A tryptophan on one of the target's strands offers a broad aromatic face to a binder, with methionines and charged loops completing the site. The target is DNA topoisomerase III from Campylobacterales, possibly a single domain of it, and the binder is a helical miniprotein of 66 residues. All structures and binding effects here are computed, and none has been tested by experiment.

Target sequence: MQKLTNFKKNKGNEMAITCPNCKKGTLKKGEKMVYCSEYKPTKNGDKWTNEGSCDFRIMFDQSKIFGKNLTPADIKNIVDGGTIENGQKKLSLDLDNKDFFVKIEKEEDEDL

Starting binder: SEKIEQFLNQLEIILDDESIKDSPEAKAAYNIYQKFLEALKKGKNVEELYKELKQAFFALEKKMMD

This is the structural model for those sequences.
């Protein structure tokens, strides 16, 4: 019988996925988002800048619009060009959407 | 503009997150967000407030990247 082990390790946040935006960085799994290794928000005094070469990141929490959270496997799926479905809603990668990097479409898109 | 509206929608999702919304970073962002919405309602220039929101958004993202 195996007991629960409370083991925390930061090294478990690598996803082994090349960033689809910059194609040089790797994706890392944060607490609430996946982000490119080249996304480096840094505070200098009172000012924040991105000192990296990429700004790719996707929140796991898509519950308000898409209706469910994404998993690391879902991230891999959309990076590979796939689509995640939840009922009539579809979520896919959108590199031109700098606010979300995803696109959420509803059933009507299939008719058009 | 459409860019600003998309940014605010994402910010609202983060500010409603149960593990973030009570943090100091979230409370600071919420205060700026409220001022931004009020300035928009009054037809005032929001450029400085938008810059402040984008700065506050960095702090929220750092918490999410953890």
């Amino acid at each position: 019988m195996q007991k629960l082990t409370n083991f925390k390790k930061n090294k478990g946040n690598e996803m082994a996925i090349t960033c689809p935006n910059c194609k040089k960085g790797t994706l890392k799994k944060g607490e609430k988002m996946v982000y490119c290794s080249e996304y480096k928000p840094t505070k200098n005094g009172d000012k924040w800048t991105n000192e990296g070469s990429c700004d790719f990141r996707i929140m796991f929490d898509q519950s308000k619009i898409f209706g469910k959270n994404l998993t690391p496997a879902d991230i891999k799926n959309i990076v590979d060009g796939g689509t995640i479905e939840n009922g009539q809603k579809k979520l896919s990668l959108d590199l031109d959407n700098k606010d979300f990097f995803v696109k959420i479409e509803k059933e009507e898109d299939e008719d058009l | 503009s459409e860019k600003i509206e998309q940014f605010l929608n994402q910010l609202e999702i983060i500010l409603d997150d149960e593990s973030i919304k009570d943090s100091p970073e979230a409370k600071a962002a919420y205060n700026i967000y409220q001022k931004f919405l009020e300035a928009l309602k009054k037809g005032k220039n929001v450029e400085e407030l938008y810059k402040e929101l984008k700065q506050a958004f960095f702090a929220l993202e750092k918490k999410m990247m953890d």

At the start, the binder's third helix lies against target W48, Y39, P41 and M33. Its first helix meets target M59, K64, I65 and F100, and the following loop reaches target K32. Each trial mutates the working design, the best so far, and is compared with it.

## Trial 1: D17H + A59N + K62M

With D17H + A59N + K62M, predicted binding gets much worse. Binder D17 had formed a salt bridge with target K32, while A59 and K62 rested against target W48. The variant cannot be placed reliably on the target, so its contacts are unknown and no single mutation can be blamed.

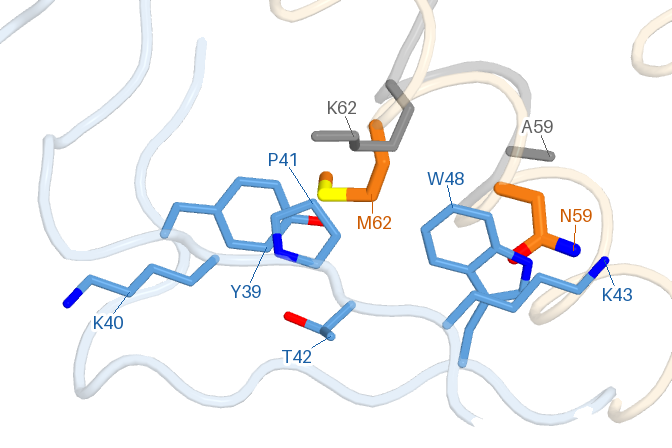
K62M and A59N, overlaid on the earlier design's pose, near target P41 and W48, with old side chains gray, new ones orange and target residues blue. These views use one predicted model apiece and draw its polar contacts as dashes; the description keeps to bonds found in a majority of the models.

## Trial 2: I13S

Per the model, binding after I13S moves neither up nor down. The smaller, polar side chain in the first helix loses target M59 but still touches target K64, suggesting that hydrophobic bulk is dispensable here. The working design keeps I13.

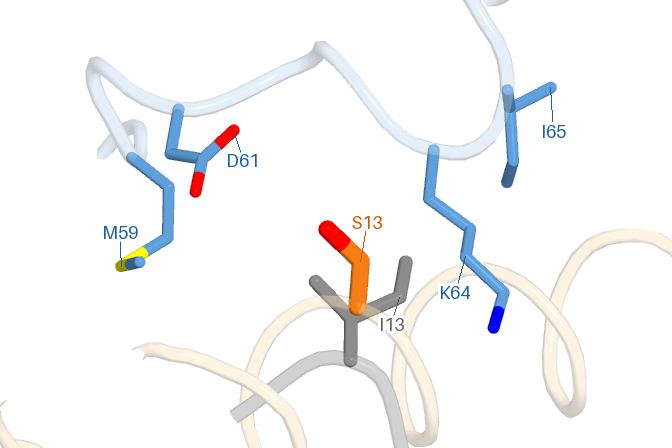
I13S near target M59, D61 and K64.

## Trial 3: N9D

N9D is predicted to leave the complex about as stable as before and is not kept. Both side chains lie against target I65, which offers the added charge no partner.

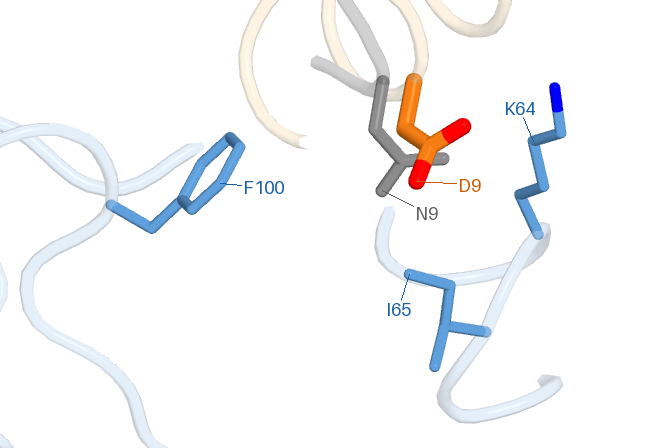
N9D near target K64 and I65.

## Trial 4: I14L + L37K + Q55E

For I14L + L37K + Q55E, the predicted effect on binding is unfavorable. Leucine preserves contact with target M59, and binder position 37, in the second helix, stays off the interface. Q55 had hydrogen-bonded to the backbone of target W48, whereas glutamate only grazes that residue. This loss may contribute, but it is not isolated.

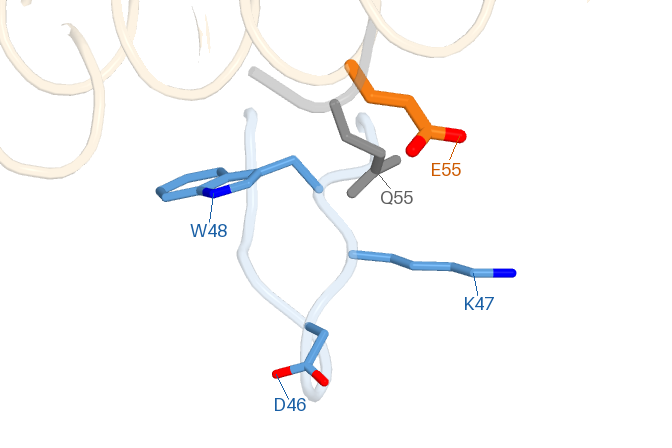
Q55E near target K47 and W48.

## Trial 5: I14A + K21R + Q55D

When it comes to I14A + K21R + Q55D, predicted binding stays about where it was. Alanine loses target M59, binder loop position 21 makes no lasting contact either way, and aspartate gives up the hydrogen bond to target W48. That bond therefore seems not to be essential. None of these mutations is kept.

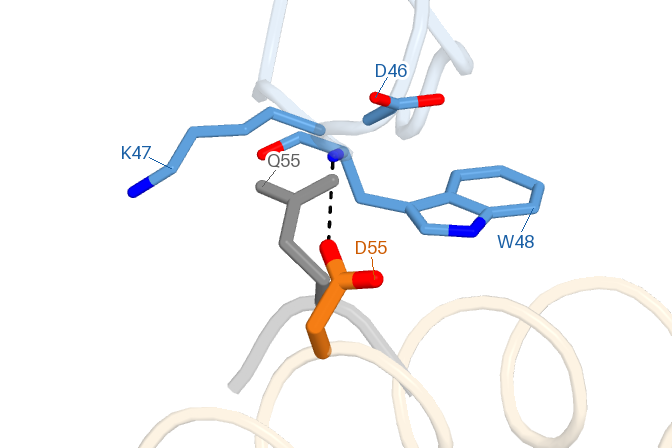
Q55D near target K47 and W48.

## Trial 6: F57R + D66K

Modelled binding moves upward after F57R + D66K, and both enter the working design. Binder F57, in the third helix, had no stable contact. Arginine hydrogen-bonds to the backbone of target D99, despite approaching the like charge of the target's own R57. The terminal lysine only brushes target G30 and E31. Extra positive charge may suit these acidic loops, though neither mutation is tried alone.

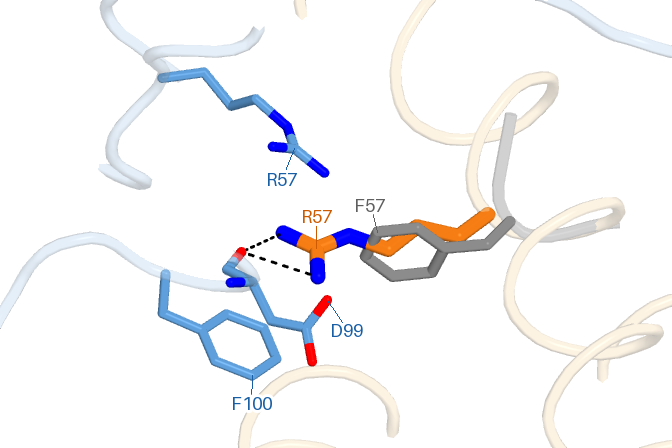
Binder F57R near target R57, D99 and F100.

## Trial 7: D17W

D17W is predicted to destabilize the complex. Tryptophan lies against target K32 and M59 but cannot form the aspartate's salt bridge to K32. Added surface apparently does not repay the lost charge pair.

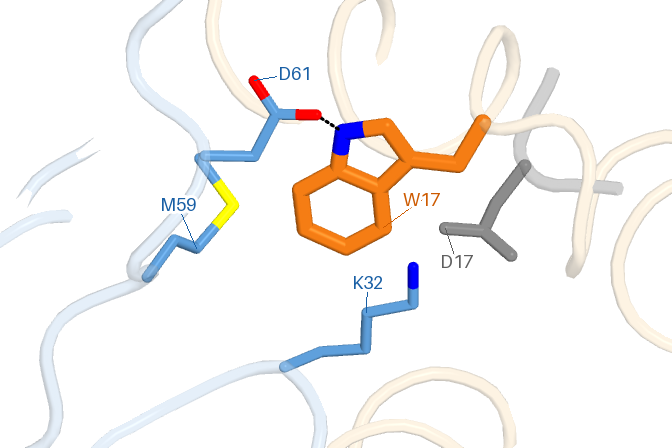
D17W near target K32 and M59.

## Trial 8: D17K + A59F

The computed verdict on D17K + A59F is strongly unfavorable. Lysine leaves target K32 and pairs with target D61 instead, while phenylalanine touches target W48 as alanine did. The result fits a need for negative charge at binder position 17, but the bulkier position 59 may share the blame.

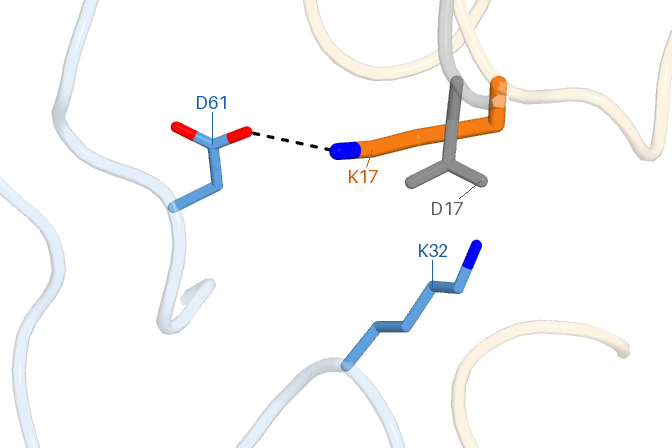
D17K near target K32 and D61.

## Trial 9: E12V + I14V

With E12V + I14V, predicted binding hardly changes, and neither is kept. Binder position 12 loses its salt bridge to target K64, while valine at 14 still reaches target M59. Both first-helix positions appear tolerant.

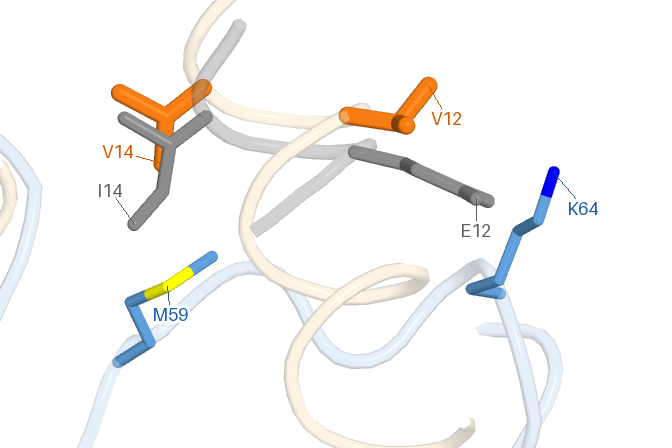
I14V and E12V near target M59 and K64.

## Trial 10: F7L + D17N + Q55R

Per the model, binding falls sharply after F7L + D17N + Q55R. Leucine settles against target F100, which the phenylalanine had only skimmed. Asparagine stays beside target K32 without a salt bridge, and arginine loses the hydrogen bond to target W48. The missing charge at binder position 17 is again a suspect, though not the only one.

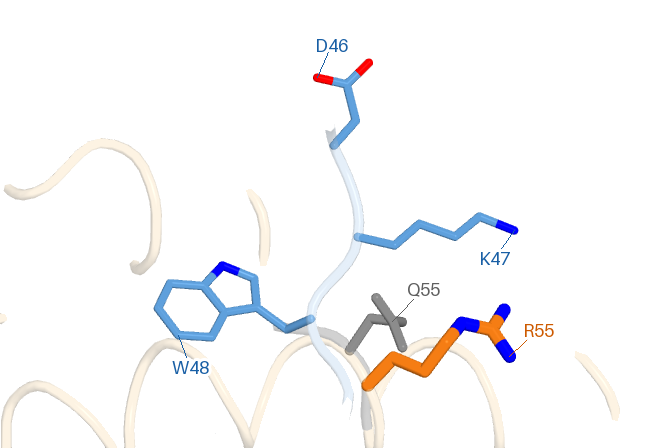
Q55R near target K47 and W48.

## Trial 11: N9A

N9A is predicted to stabilize the complex and joins the working design. Alanine touches target K64 and I65, as asparagine does by this stage, and binder Q6 gains contact with target I65. Since aspartate here made no difference, a small, nonpolar, helix-favoring residue may simply suit this surface better.

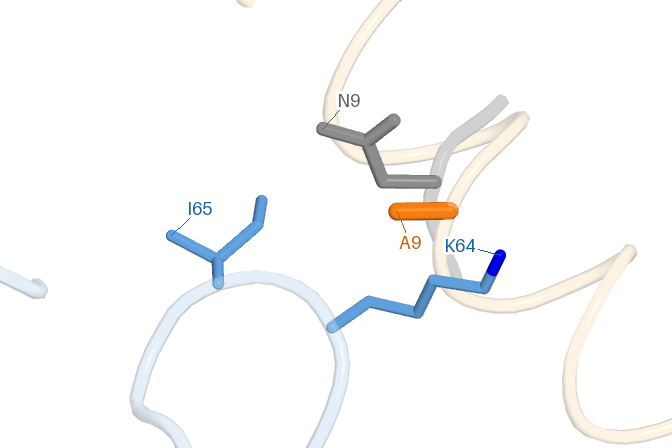
N9A near target K64 and I65.

## Trial 12: Q10S + Q55M + K66M

For Q10S + Q55M + K66M, the prediction is strongly unfavorable. Serine keeps target F100 but no longer reaches target M59. Methionine at 55 exchanges the hydrogen bond to target W48 for contact with target K47, and the binder's last residue loses its positive charge beside target E31. These losses cannot be separated.

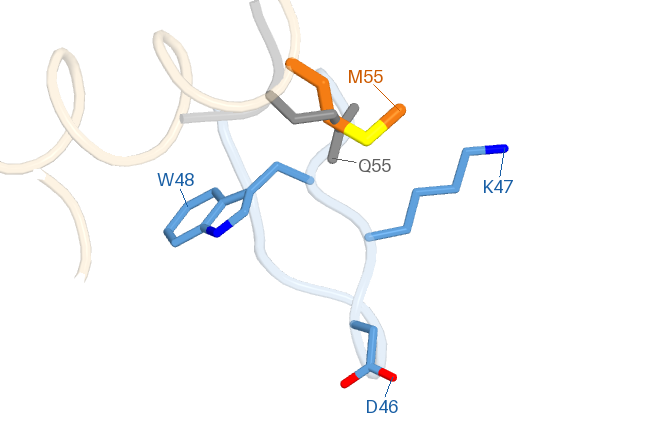
Q55M near target K47 and W48.

## Trial 13: F58M

As for F58M, predicted binding stays roughly level, and F58 is retained. Methionine in the third helix loses target Y39 but covers target P41, W48 and T49. A flexible hydrophobic chain can apparently stand in for the ring.

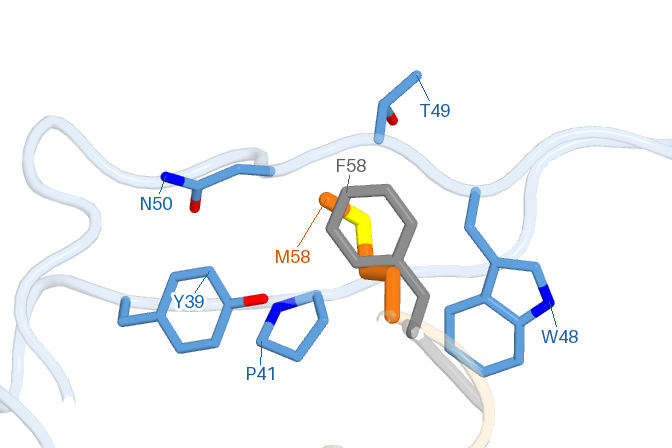
F58M near target Y39, P41, W48 and T49.

## Trial 14: F7M + I13S + Q55N

Modelled binding rises after F7M + I13S + Q55N, and all are carried forward. Methionine maintains contact with target F100. Serine gives up target M59 and K64 but hydrogen-bonds to target D61, and asparagine preserves the bond to the backbone of target W48. I13S alone was neutral in an earlier background, so the credit belongs to the combination.

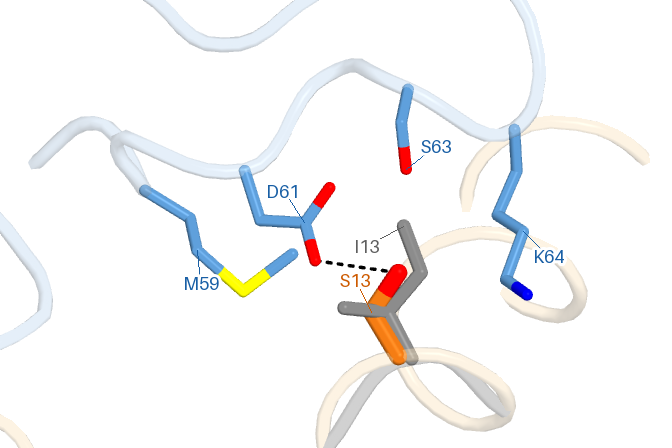
I13S near target M59, D61 and K64.

## Trial 15: M64F

M64F is predicted to destabilize the complex severely. Binder M64, late in the third helix, nestles among target K32, M33 and M59, and its backbone hydrogen-bonds to target E31 and K32. Phenylalanine touches the same side chains but loses the backbone bond to K32, and binder D17 also loses close contact with that lysine. The rigid ring probably fits less well than a flexible chain.

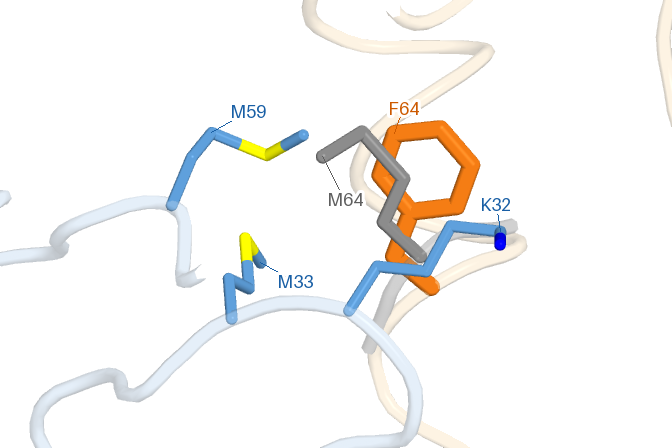
M64F near target K32, M33 and M59.

## Trial 16: Q6N

The computed effect of Q6N is strongly unfavorable. Glutamine in the first helix hydrogen-bonds to target N97. Asparagine, one carbon shorter, touches target I65 and F100 but misses that bond, and binder M7 loses target F100. Reach seems to matter here, since the amide group is unchanged.

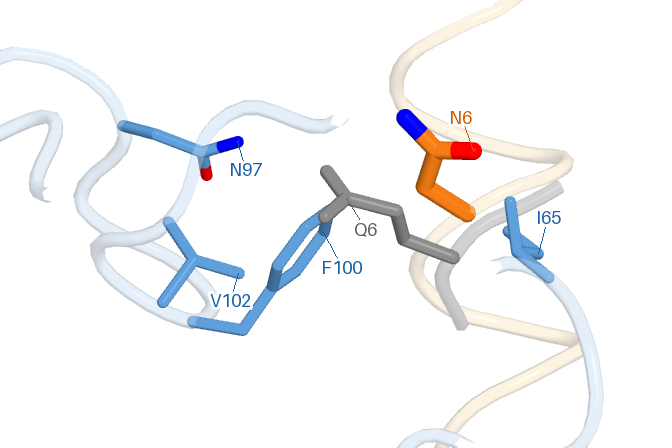
Q6N near target I65, N97 and F100.

## Trial 17: K3I + D17T + E61D

With K3I + D17T + E61D, predicted binding gets worse. Isoleucine makes firmer contact with target F100 than lysine did. Aspartate at binder position 61 keeps the glutamate's hydrogen bond to target Y39 and salt bridge to target R57. Threonine loses the salt bridge to target K32, a plausible cause given the other results at position 17.

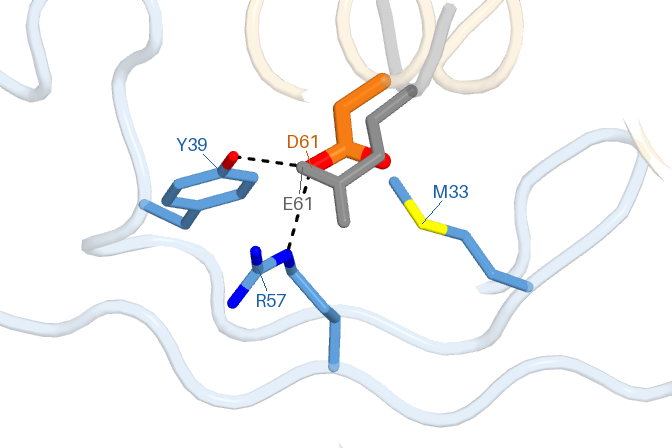
E61D near target M33, Y39 and R57.

## Trial 18: M65I

Per the model, binding moves downward after M65I. Binder M65, at the end of the third helix, spans target M33, Y35, Y39 and P41. The shorter, branched isoleucine misses Y39, suggesting that this patch prefers a long, unbranched chain.

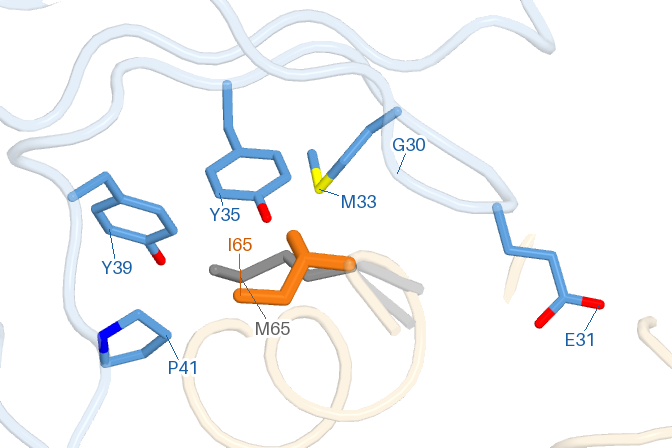
M65I near target M33, Y35, Y39 and P41.

## What the target wants

The best design carries F7M + N9A + I13S + Q55N + F57R + D66K and is predicted to bind far better than the start.

Final binder: SEKIEQMLAQLESILDDESIKDSPEAKAAYNIYQKFLEALKKGKNVEELYKELKNARFALEKKMMK

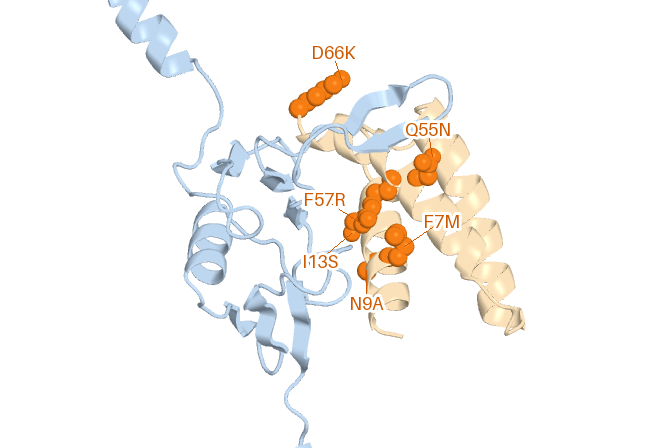
The final complex, with the target pale blue, the binder pale orange and side chains that differ from the start as orange spheres.

The predictions favor flexible methionines at binder positions 64 and 65, against the surface around target M33, and phenylalanine or methionine at 58, against target W48. They favor aspartate at 17 for target K32, glutamine at 6 to reach target N97, and alanine at 9 beside target I65. An acidic residue at binder position 61 links target Y39 and R57, though its charge is never removed in these trials.

Favored only in combination are arginine at binder position 57 with lysine at 66, and methionine at 7 with serine at 13 and asparagine at 55. Binder positions 12 and 14 look forgiving. The predictions argue against removing the negative charge at 17, shortening Q6, placing a rigid ring at 64 or branching the side chain at 65.